Nanobody design against arabinose 5-phosphate isomerase KdsD

Target, KdsD from Alphaproteobacteria: MRIERVLRDKGGDVLTITPGAKVSQAAAMLSEKRIGALIVCEKGGGPEGILSERDIVRELGRSGAGCLDTPVSELMTAKIESCAKDDALDAVLTKMTEGRFRHMPVIENGQMIGLVSIGDVVKARLSELAMERDALQGMVMGH

Starting nanobody: EVQLVESGGGVVQPGGSLRLSCVASRILVSSNVMAWYRQTPGNQRDWLATILISGRTVYADSVKGRFTVSRDNAKNTVYLQMNSLRPEDTALYYCRDPPYGYWGQGTLVTVSS

Predicted complex (target, then binder):
């Protein structure tokens, strides 16, 4: 199974925020849309970073509520690892776990076409294994 | 460990200009987000300007149009060009690789009438 299947099954567009937007605006978006991360980019630009709920909570703990008035660029993870739509689930899981990334943009031809979380990829892998189990059970029972 | 050394501060008249420098070691300014801040006595540090890995820049409203952040990757240095300086720009100025970089000693800018 490939990352393209994960993107198709997720639905919806990748949500983005500009680097100059306030962290409070990012927090509102994450809460309202019930998502764990935003891609940070200018309109028409490529991804410049990822801002997660974890990043915001960490900074609130370190610096207090004043961080809500700072730009997203001050809290985001700017060093991004990406994957391609044709990458295998196991290869992406290995990359995420070894590099300790929880989110990866999906890039094709220099363009971001989606965002996957480790939870998305694990969910897809569990579904794949459940389907394999059900097929094997059907084979045994059909004898 | 990462070191960031600010320099170029001094005394200038209102309307004058200064260029601050931030020399980095053990990180590349080309591969990190770099930012400038300032602090007046008794106050928290204020964010001023950021240069992203892409080279795009972001400015606080208080300095937009007057301050310009840039970098020289060959010298591993970030600059803050400050024009049209005002007495309220008097502060200790810092550079940093947010969000985790340590604060250095800073460089003092005094704008005296």
């Amino acid at each position: 199974m490939r990352i393209e299947r994960v993107l198709r099954d997720k639905g919806g567009d990748v949500l983005t925020i500009t680097p100059g937007a306030k962290v409070s605006q990012a927090a509102a978006m994450l809460s309202e849309k019930r998502i764990g991360a935003l891609i940070v980019c200018e309109k028409g630009g490529g991804p410049e970073g990822i801002l997660s709920e974890r990043d915001i909570v960490r900074e609130l703990g370190r610096s207090g509520a004043g961080c809500l008035d700072t730009p997203v660029s001050e809290l985001m993870t700017a060093k991004i690892e990406s994957c391609a739509k044709d990458d295998a689930l196991d290869a992406v899981l290995t990359k995420m776990t070894e590099g300790r990334f929880r989110h990866m943009p999906v890039i094709e031809n220099g363009q971001m076409i989606g965002l996957v979380s480790i939870g998305d990829v694990v969910k897809a892998r569990l579904s794949e294994l459940a389907m394999e189990r059900d097929a094997l059970q059907g084979m045994v029972m059909g004898h | 460990e990462v070191q960031l050394v600010e320099s170029g501060g001094g005394v200038v008249q209102p309307g004058g200009s200064l260029r601050l420098s931030c020399v980095a070691s053990r990180i590349l300014v080309s591969s990190n987000v770099m930012a400038w801040y300032r602090q007046t006595p008794g106050n928290q540090r204020d964010w001023l300007a950021t240069i992203l890995i892409s080279g795009r820049t972001v400015y606080a409203d208080s300095v937009k149009g007057r301050f310009t952040v840039s970098r020289d990757n060959a010298k591993n240095t970030v600059y803050l060009q400050m024009n049209s300086l005002r007495p309220e720009d008097t502060a200790l100025y810092y550079c940093r690789d947010p969000p985790y970089g340590y604060w250095g000693q800073g460089t003092l800018v005094t704008v005296s009438s």

The site centres on two target glutamates. Glu74 takes hydrogen bonds from binder Tyr37, Trp47 and Thr50, while Glu48 pairs with binder Ser54 and Arg56 in CDR2. Target Pro19, Pro71 and Ala78 provide nonpolar surface. Numbering is sequential along each chain, not an antibody scheme, and every swap is in the binder. All structures and outcomes are computed, with nothing measured in a lab.

Round 1. The swaps are Ala35→Leu/Leu52→Val/Ile53→Tyr/Arg56→Lys. Ala35 grazes target Glu74, Leu52 rests on target Pro19 and Glu48, Ile53 meets target Ala78, and Arg56 forms a salt bridge with target Glu48. For this variant, predicted affinity declines sharply. No reliable pose emerges, and crowding by the larger residues at 35 and 53 is one possible cause.

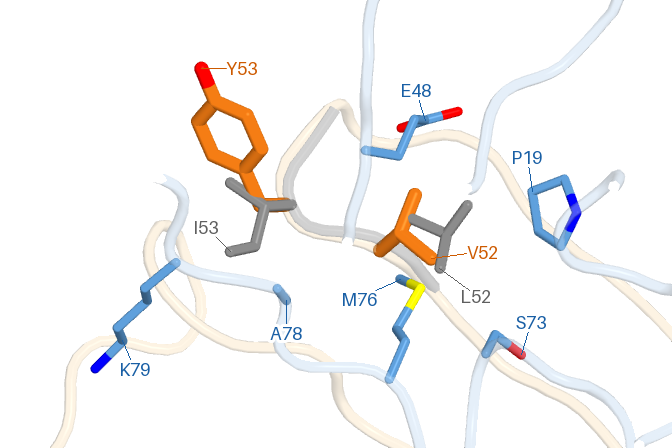
Ile53→Tyr/Leu52→Val overlaid on the earlier pose, with old side chains gray, new ones orange and target residues, including Pro19, Glu48 and Ala78, blue. In every panel, a dashed line is a polar contact in that particular model; the description keeps to bonds found in a majority of the models.

Round 2. Ser31→Asn/Val33→Thr/Thr50→Lys/Pro98→His changes two lightly engaged CDR1 residues and two partners of target Glu74, Thr50 and Pro98. Introduced into the running best, the swaps produce a large predicted loss in binding. The binder cannot be placed with confidence. Lysine complements glutamate in charge, but may be too long for the space threonine fills.

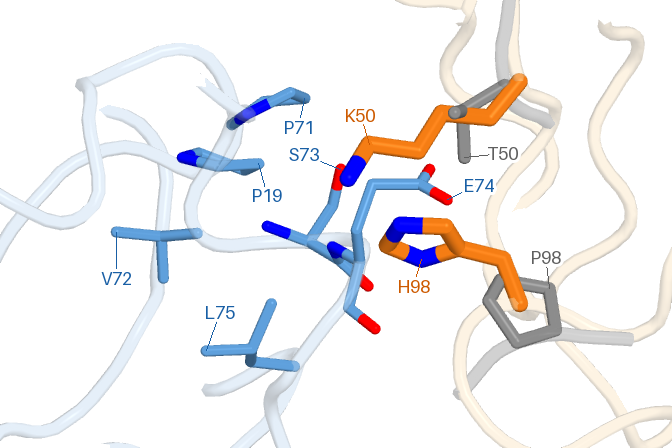
Thr50→Lys/Pro98→His on the earlier pose, near target Pro71 and Glu74.

Round 3. In Val58→Leu/Pro98→Ser/Pro99→Asp, Val58 brushes target Pro19 and Gly20, Pro98 lies against target Glu74, and the Pro99 backbone hydrogen-bonds to target Arg62. The swaps render the binder much less potent in the prediction. Without a dependable pose, contacts cannot explain why.

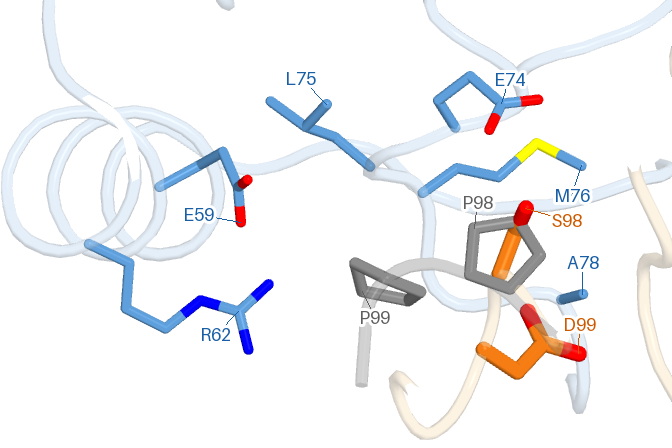
Pro99→Asp/Pro98→Ser on the earlier pose, near target Arg62, Glu74 and Leu75.

Round 4. Arg56→Lys/Pro98→Ser/Tyr100→Asn replaces residues touching target Glu42 and Glu48, Glu74, and Arg58, respectively. For this variant, predicted affinity improves, and it becomes the running best. Lys56 keeps the salt bridge to target Glu48, and Ser98 gains a hydrogen bond to target Glu74 as binder Trp47 loses its own. Asn100 has no lasting contact. A hydroxyl plausibly suits the carboxylate better than a proline ring does, though no swap is tested alone.

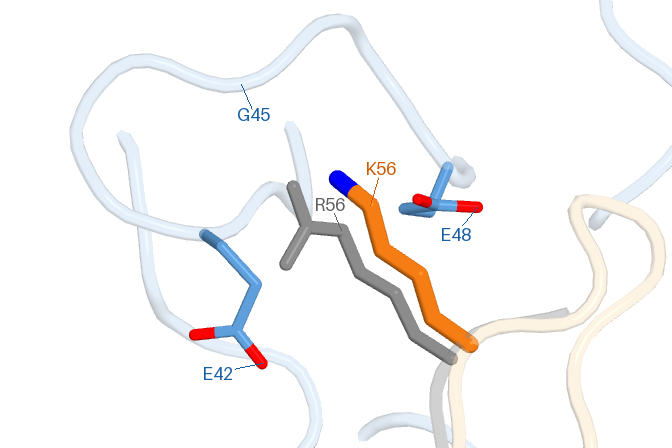
Arg56→Lys beside target Glu42 and Glu48.

Round 5. Leu28→Pro/Pro99→Asp alters a CDR1 residue with no stable contact and a proline that now only skims target Arg62 and Glu74 to Met76. Introduced into the running best, the pair produces a predicted gain in binding and is carried forward. Pro28 stays unengaged, while Asp99 grazes target Ala78 and Lys79. These contacts explain little, though attraction to the lysine or altered loop shape could contribute.

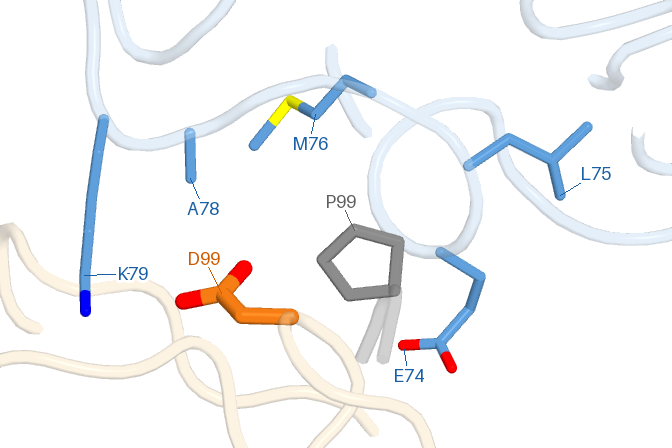
Pro99→Asp beside target Ala78 and Lys79.

Round 6. In Asn32→Asp/Thr50→Leu/Lys56→Asn/Val58→Met, the old residues make polar contacts with target Lys79, Glu74 and Glu48 and lean on target Pro19, respectively. The set renders the binder far less potent in the model, with no settled pose. Leucine cannot replace the Thr50 hydrogen bond, which may be part of the cost.

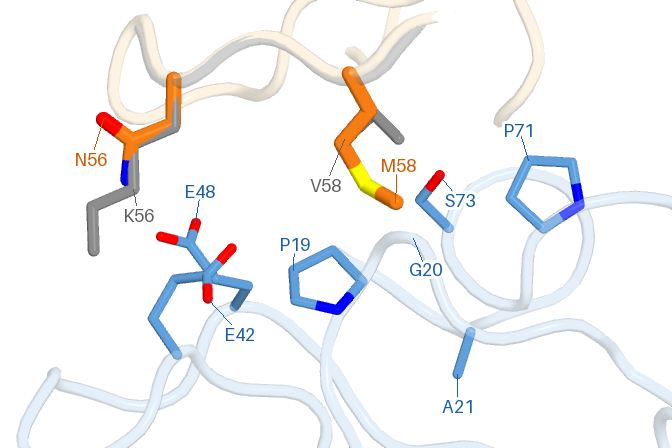
Val58→Met/Lys56→Asn on the earlier pose, near target Pro19 and Glu48.

Round 7. Ile53→Val/Lys56→Ile/Val58→Ala/Asp99→Glu involves the packing against target Ala78 and Pro19, the bridge to target Glu48 and a light touch on target Lys79. For this variant, computed affinity declines steeply, and the pose is uncertain. Trimming two nonpolar side chains while removing a polar partner probably weakens the hold of CDR2.

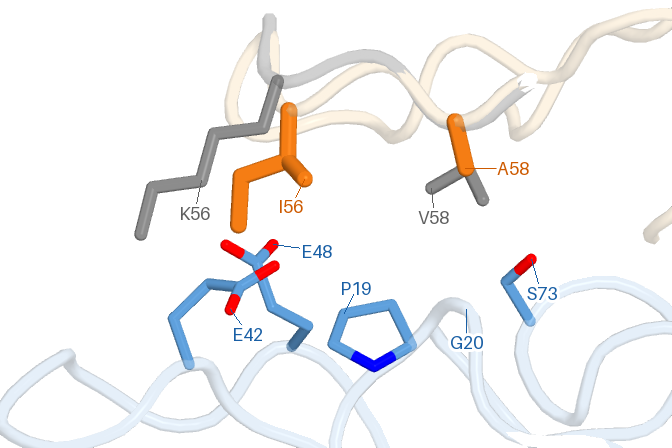
Lys56→Ile/Val58→Ala on the earlier pose, near target Pro19 and Glu48.

Round 8. Lys56→Arg/Ser98→Pro restores two starting residues, replacing partners of target Glu48 and Glu74. Introduced into the running best, the pair produces a large predicted loss in binding and no trustworthy pose. Arginine forms the same bridge in the starting design, so the missing serine hydroxyl is the likelier cause, although it is not isolated.

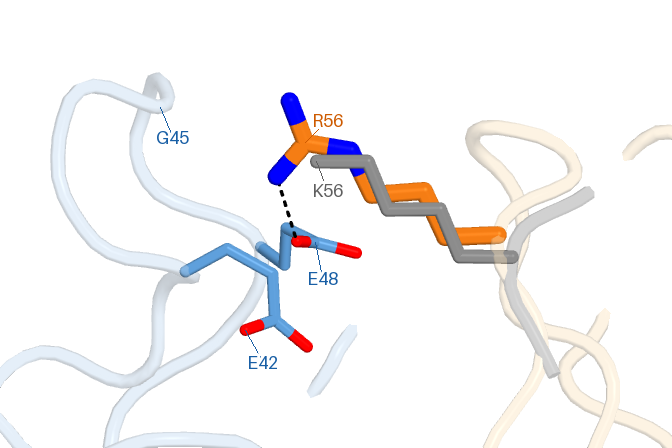
Lys56→Arg beside target Glu42 and Glu48.

Round 9. Thr50→Asn/Lys56→Trp/Ser98→Asn exchanges two hydroxyls bonded to target Glu74 and the lysine paired with target Glu48. The swaps are predicted to render the binder much less potent, and its placement is unresolved. The amides may not match the hydroxyls' geometry, and tryptophan brings bulk without charge.

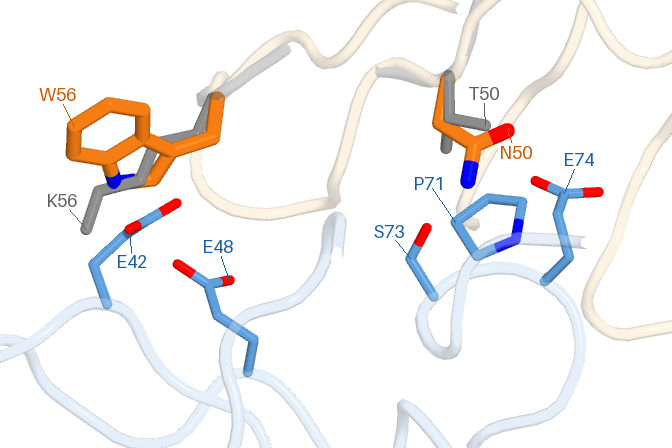
Lys56→Trp/Thr50→Asn on the earlier pose, near target Glu48 and Glu74.

Round 10. In Asn32→Trp/Ser54→Lys/Val58→His/Ser98→Tyr, Val58 sits against target Pro19, and the others hydrogen-bond to target Lys79, Glu48 and Glu74. For this variant, predicted affinity falls heavily. No firm pose results, perhaps because four larger side chains hold the surfaces apart.

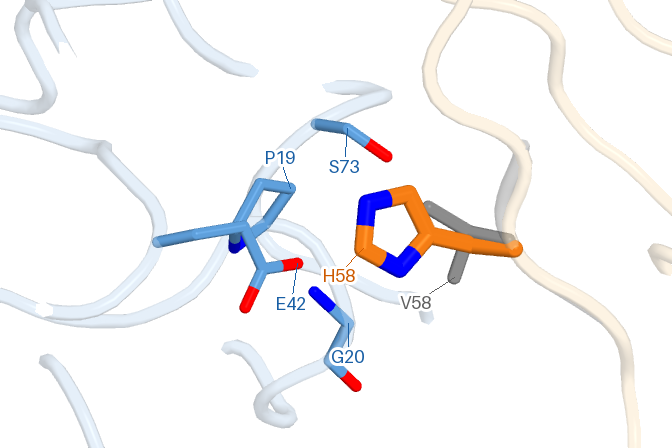
Val58→His on the earlier pose, near target Pro19 and Gly20.

Round 11. Asn32→Val/Leu52→Met/Val58→Tyr changes the hydrogen-bond partner of target Lys79 and both residues covering target Pro19. Introduced into the running best, it produces a large loss in modelled binding, without a reliable pose. Valine's side chain cannot hydrogen-bond, and the proline patch may fit the new shapes poorly.

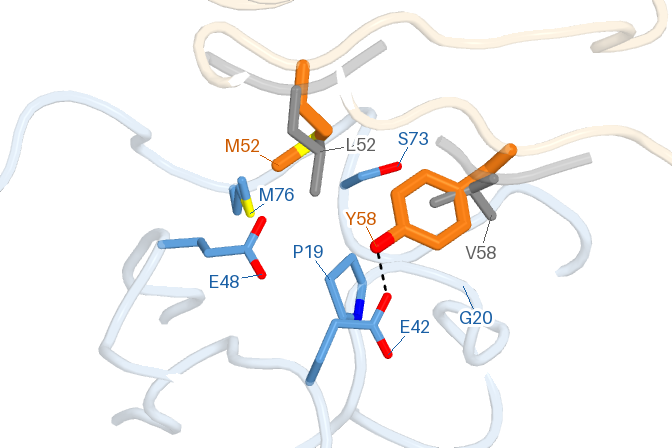
Leu52→Met/Val58→Tyr beside target Pro19, Gly20 and Glu48.

Round 12. In Val33→His/Leu52→Glu/Ser98→Gly, Val33 skims the target around Met76, Leu52 covers target Pro19 and Glu48, and Ser98 bonds to target Glu74. The swaps render the binder far less potent in the prediction. The pose is undetermined, but Glu52 would plausibly repel target Glu48, and glycine offers no hydroxyl.

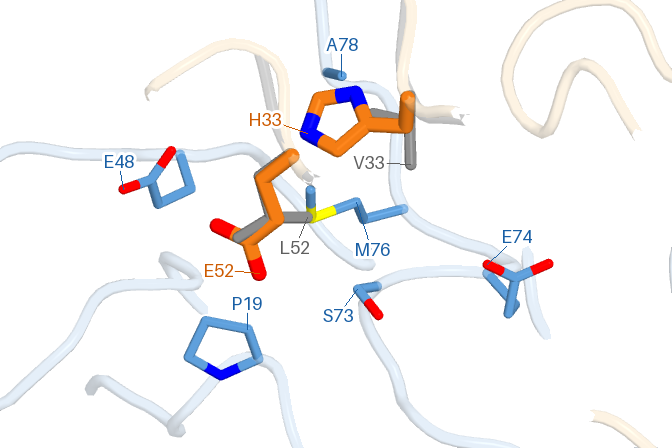
Val33→His/Leu52→Glu on the earlier pose, near target Glu48 and Met76.

Round 13. Leu52→Arg/Ser54→Gly/Lys56→Tyr replaces three residues that all touch target Glu48. For this variant, expected affinity declines sharply, and no clear pose is found. The new arginine probably cannot make up for the packing, hydrogen bond and salt bridge of the old trio.

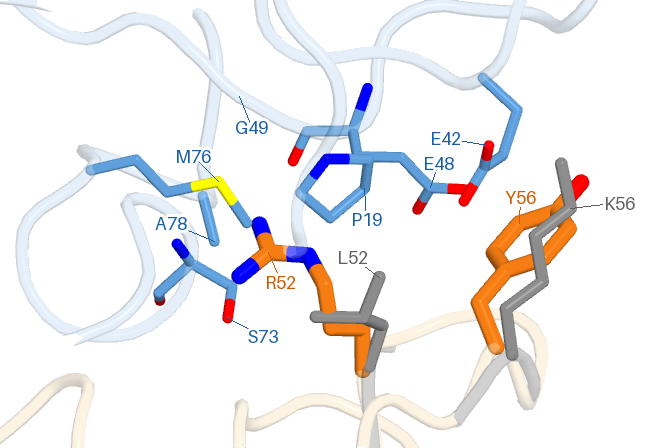
Leu52→Arg/Lys56→Tyr on the earlier pose, near target Pro19, Glu42 and Glu48.

Round 14. Ser98→Pro/Asp99→Ala changes the serine bonded to target Glu74 and the aspartate near target Lys79. Introduced into the running best, the pair produces a large predicted loss in binding, leaving the pose in doubt. It shares Ser98→Pro with round 8, which strengthens the case for serine without proving it.

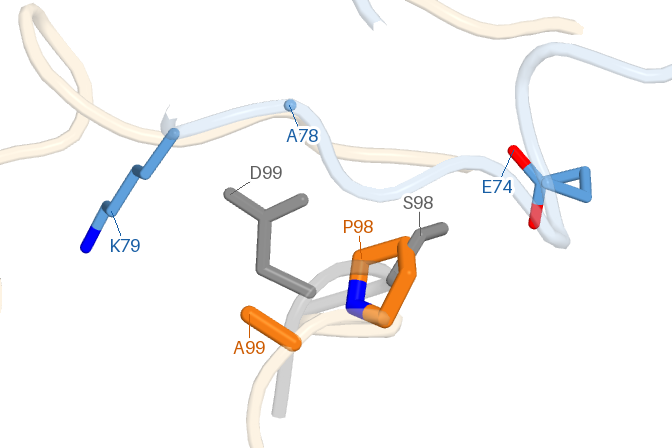
Asp99→Ala/Ser98→Pro on the earlier pose, near target Glu74 and Lys79.

Round 15. In Ser31→Gly/Lys56→Asn/Val58→Leu/Gly101→Lys, Ser31 grazes target Lys79, Lys56 engages target Glu42 and Glu48, Val58 meets target Pro19, and Gly101 has no regular partner. The swaps render the binder more potent in the prediction, and all are kept. Gly31 retains the light contact, Asn56 hydrogen-bonds to target Glu48, Leu58 spans target Pro19 and Gly20, and Lys101 bonds to the backbone of target Glu74. Binder Ser98 also presses against that glutamate. The added contacts may outweigh the lost salt bridge. Leu58 and Asn56 appear in the losing sets of rounds 3 and 6, so context seems to matter.

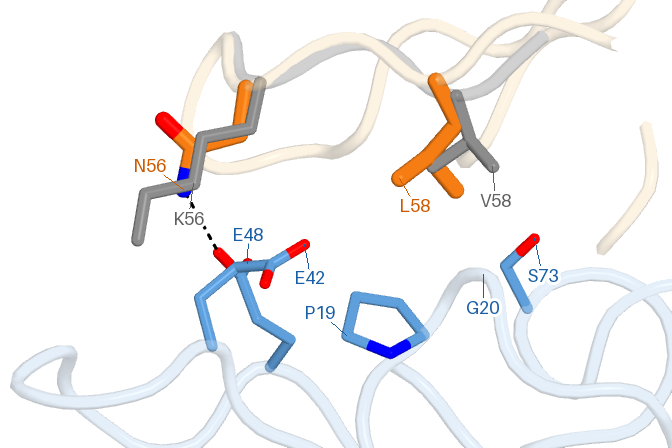
Val58→Leu/Lys56→Asn beside target Pro19, Gly20 and Glu48.

Round 16. In Val33→Met/Lys101→Asn, Val33 lightly meets target Ser73, Met76 and Ala78, while Lys101 holds the backbone of target Glu74. For this variant, predicted affinity declines greatly. The binder adopts a different pose, with Met33 against target Pro47, Glu48 and Ile80, and Asn101 disengaged. Methionine may be too long for the original fit, and asparagine too short to reach the backbone.

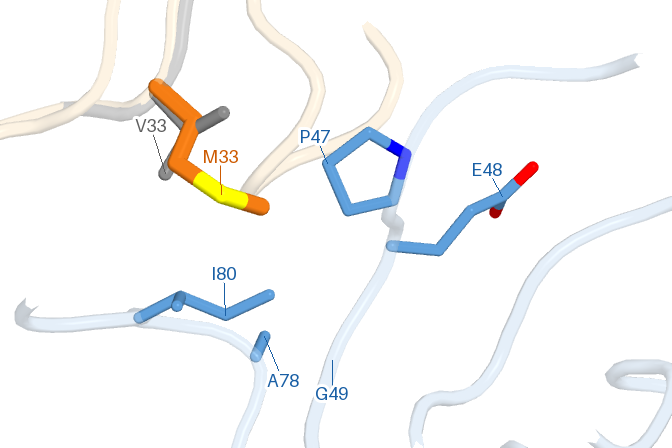
Val33→Met near target Pro47, Glu48 and Ile80, with the old binder overlaid on the new pose.

Round 17. Leu52→Asn/Asn56→Pro changes the leucine lying on target Pro19 and Glu48 and the asparagine bonded to that glutamate. Introduced into the running best, the pair produces a steep loss in computed binding, with no convincing pose. Asn52 likely packs less well, while proline donates no hydrogen bond and may distort CDR2.

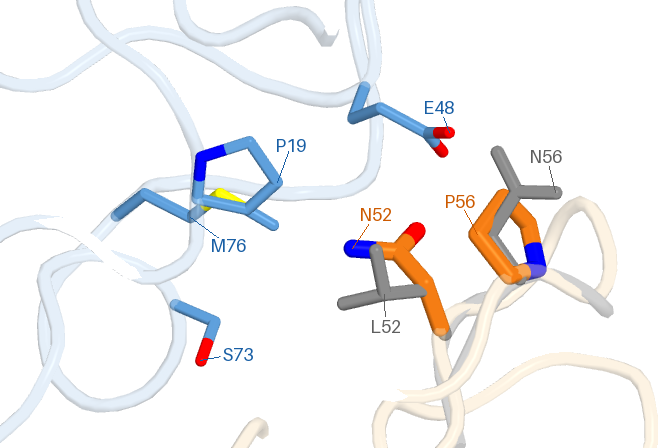
Leu52→Asn/Asn56→Pro on the earlier pose, near target Pro19 and Glu48.

Round 18. Ser98→Asn/Asp99→Leu/Lys101→Tyr replaces two hydrogen-bond partners of target Glu74 and the aspartate skimming target Ala78 and Lys79. The swaps are predicted to render the binder much less potent. Its position is uncertain, but disruption of the polar contacts around that glutamate is a reasonable guess.

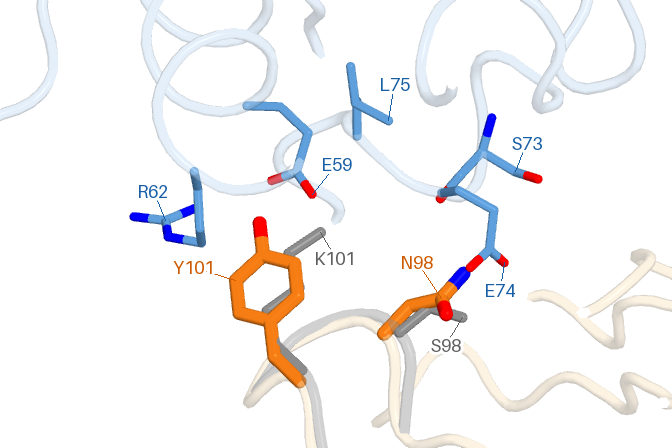
Lys101→Tyr/Ser98→Asn on the earlier pose, near target Glu74 and Leu75.

The overall best comes from round 15 and is predicted to bind far better than the start, with a confidently modelled interface. It carries Leu28→Pro/Ser31→Gly/Arg56→Asn/Val58→Leu/Pro98→Ser/Pro99→Asp/Tyr100→Asn/Gly101→Lys.

Final nanobody: EVQLVESGGGVVQPGGSLRLSCVASRIPVSGNVMAWYRQTPGNQRDWLATILISGNTLYADSVKGRFTVSRDNAKNTVYLQMNSLRPEDTALYYCRDSDNKYWGQGTLVTVSS

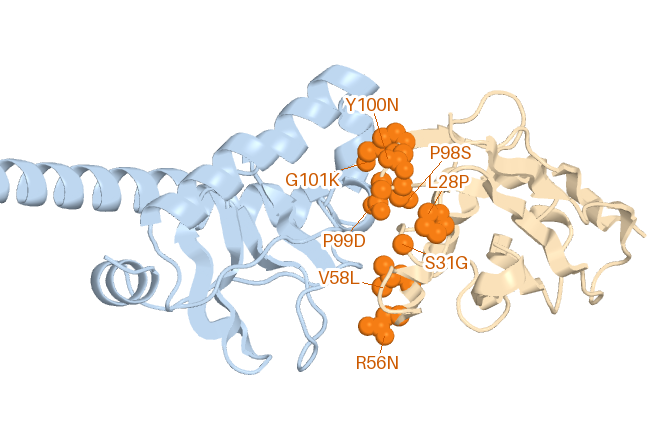
The final complex, with the target pale blue, the binder pale orange and side chains that differ from the start as orange spheres.

The predictions favor surrounding target Glu74 with donors and positive charge: hydroxyls from binder Tyr37 and Ser98, a salt bridge from Arg96, and Lys101 reaching its backbone. At target Glu48 they favor binder Ser54 and a donor at 56, where asparagine can serve without a charge. Binder Asn32 supplies a hydrogen bond to target Lys79. Nonpolar support comes from binder Leu52 and Leu58 on target Pro19, Ile53 on target Ala78, and Trp47 on target Pro71.

Because the swaps come in groups, the cautions are inferences. The predictions disfavor sets that replace binder Leu52 or Ser98, enlarge positions 33 or 50, or put an aromatic or nonpolar residue at 56.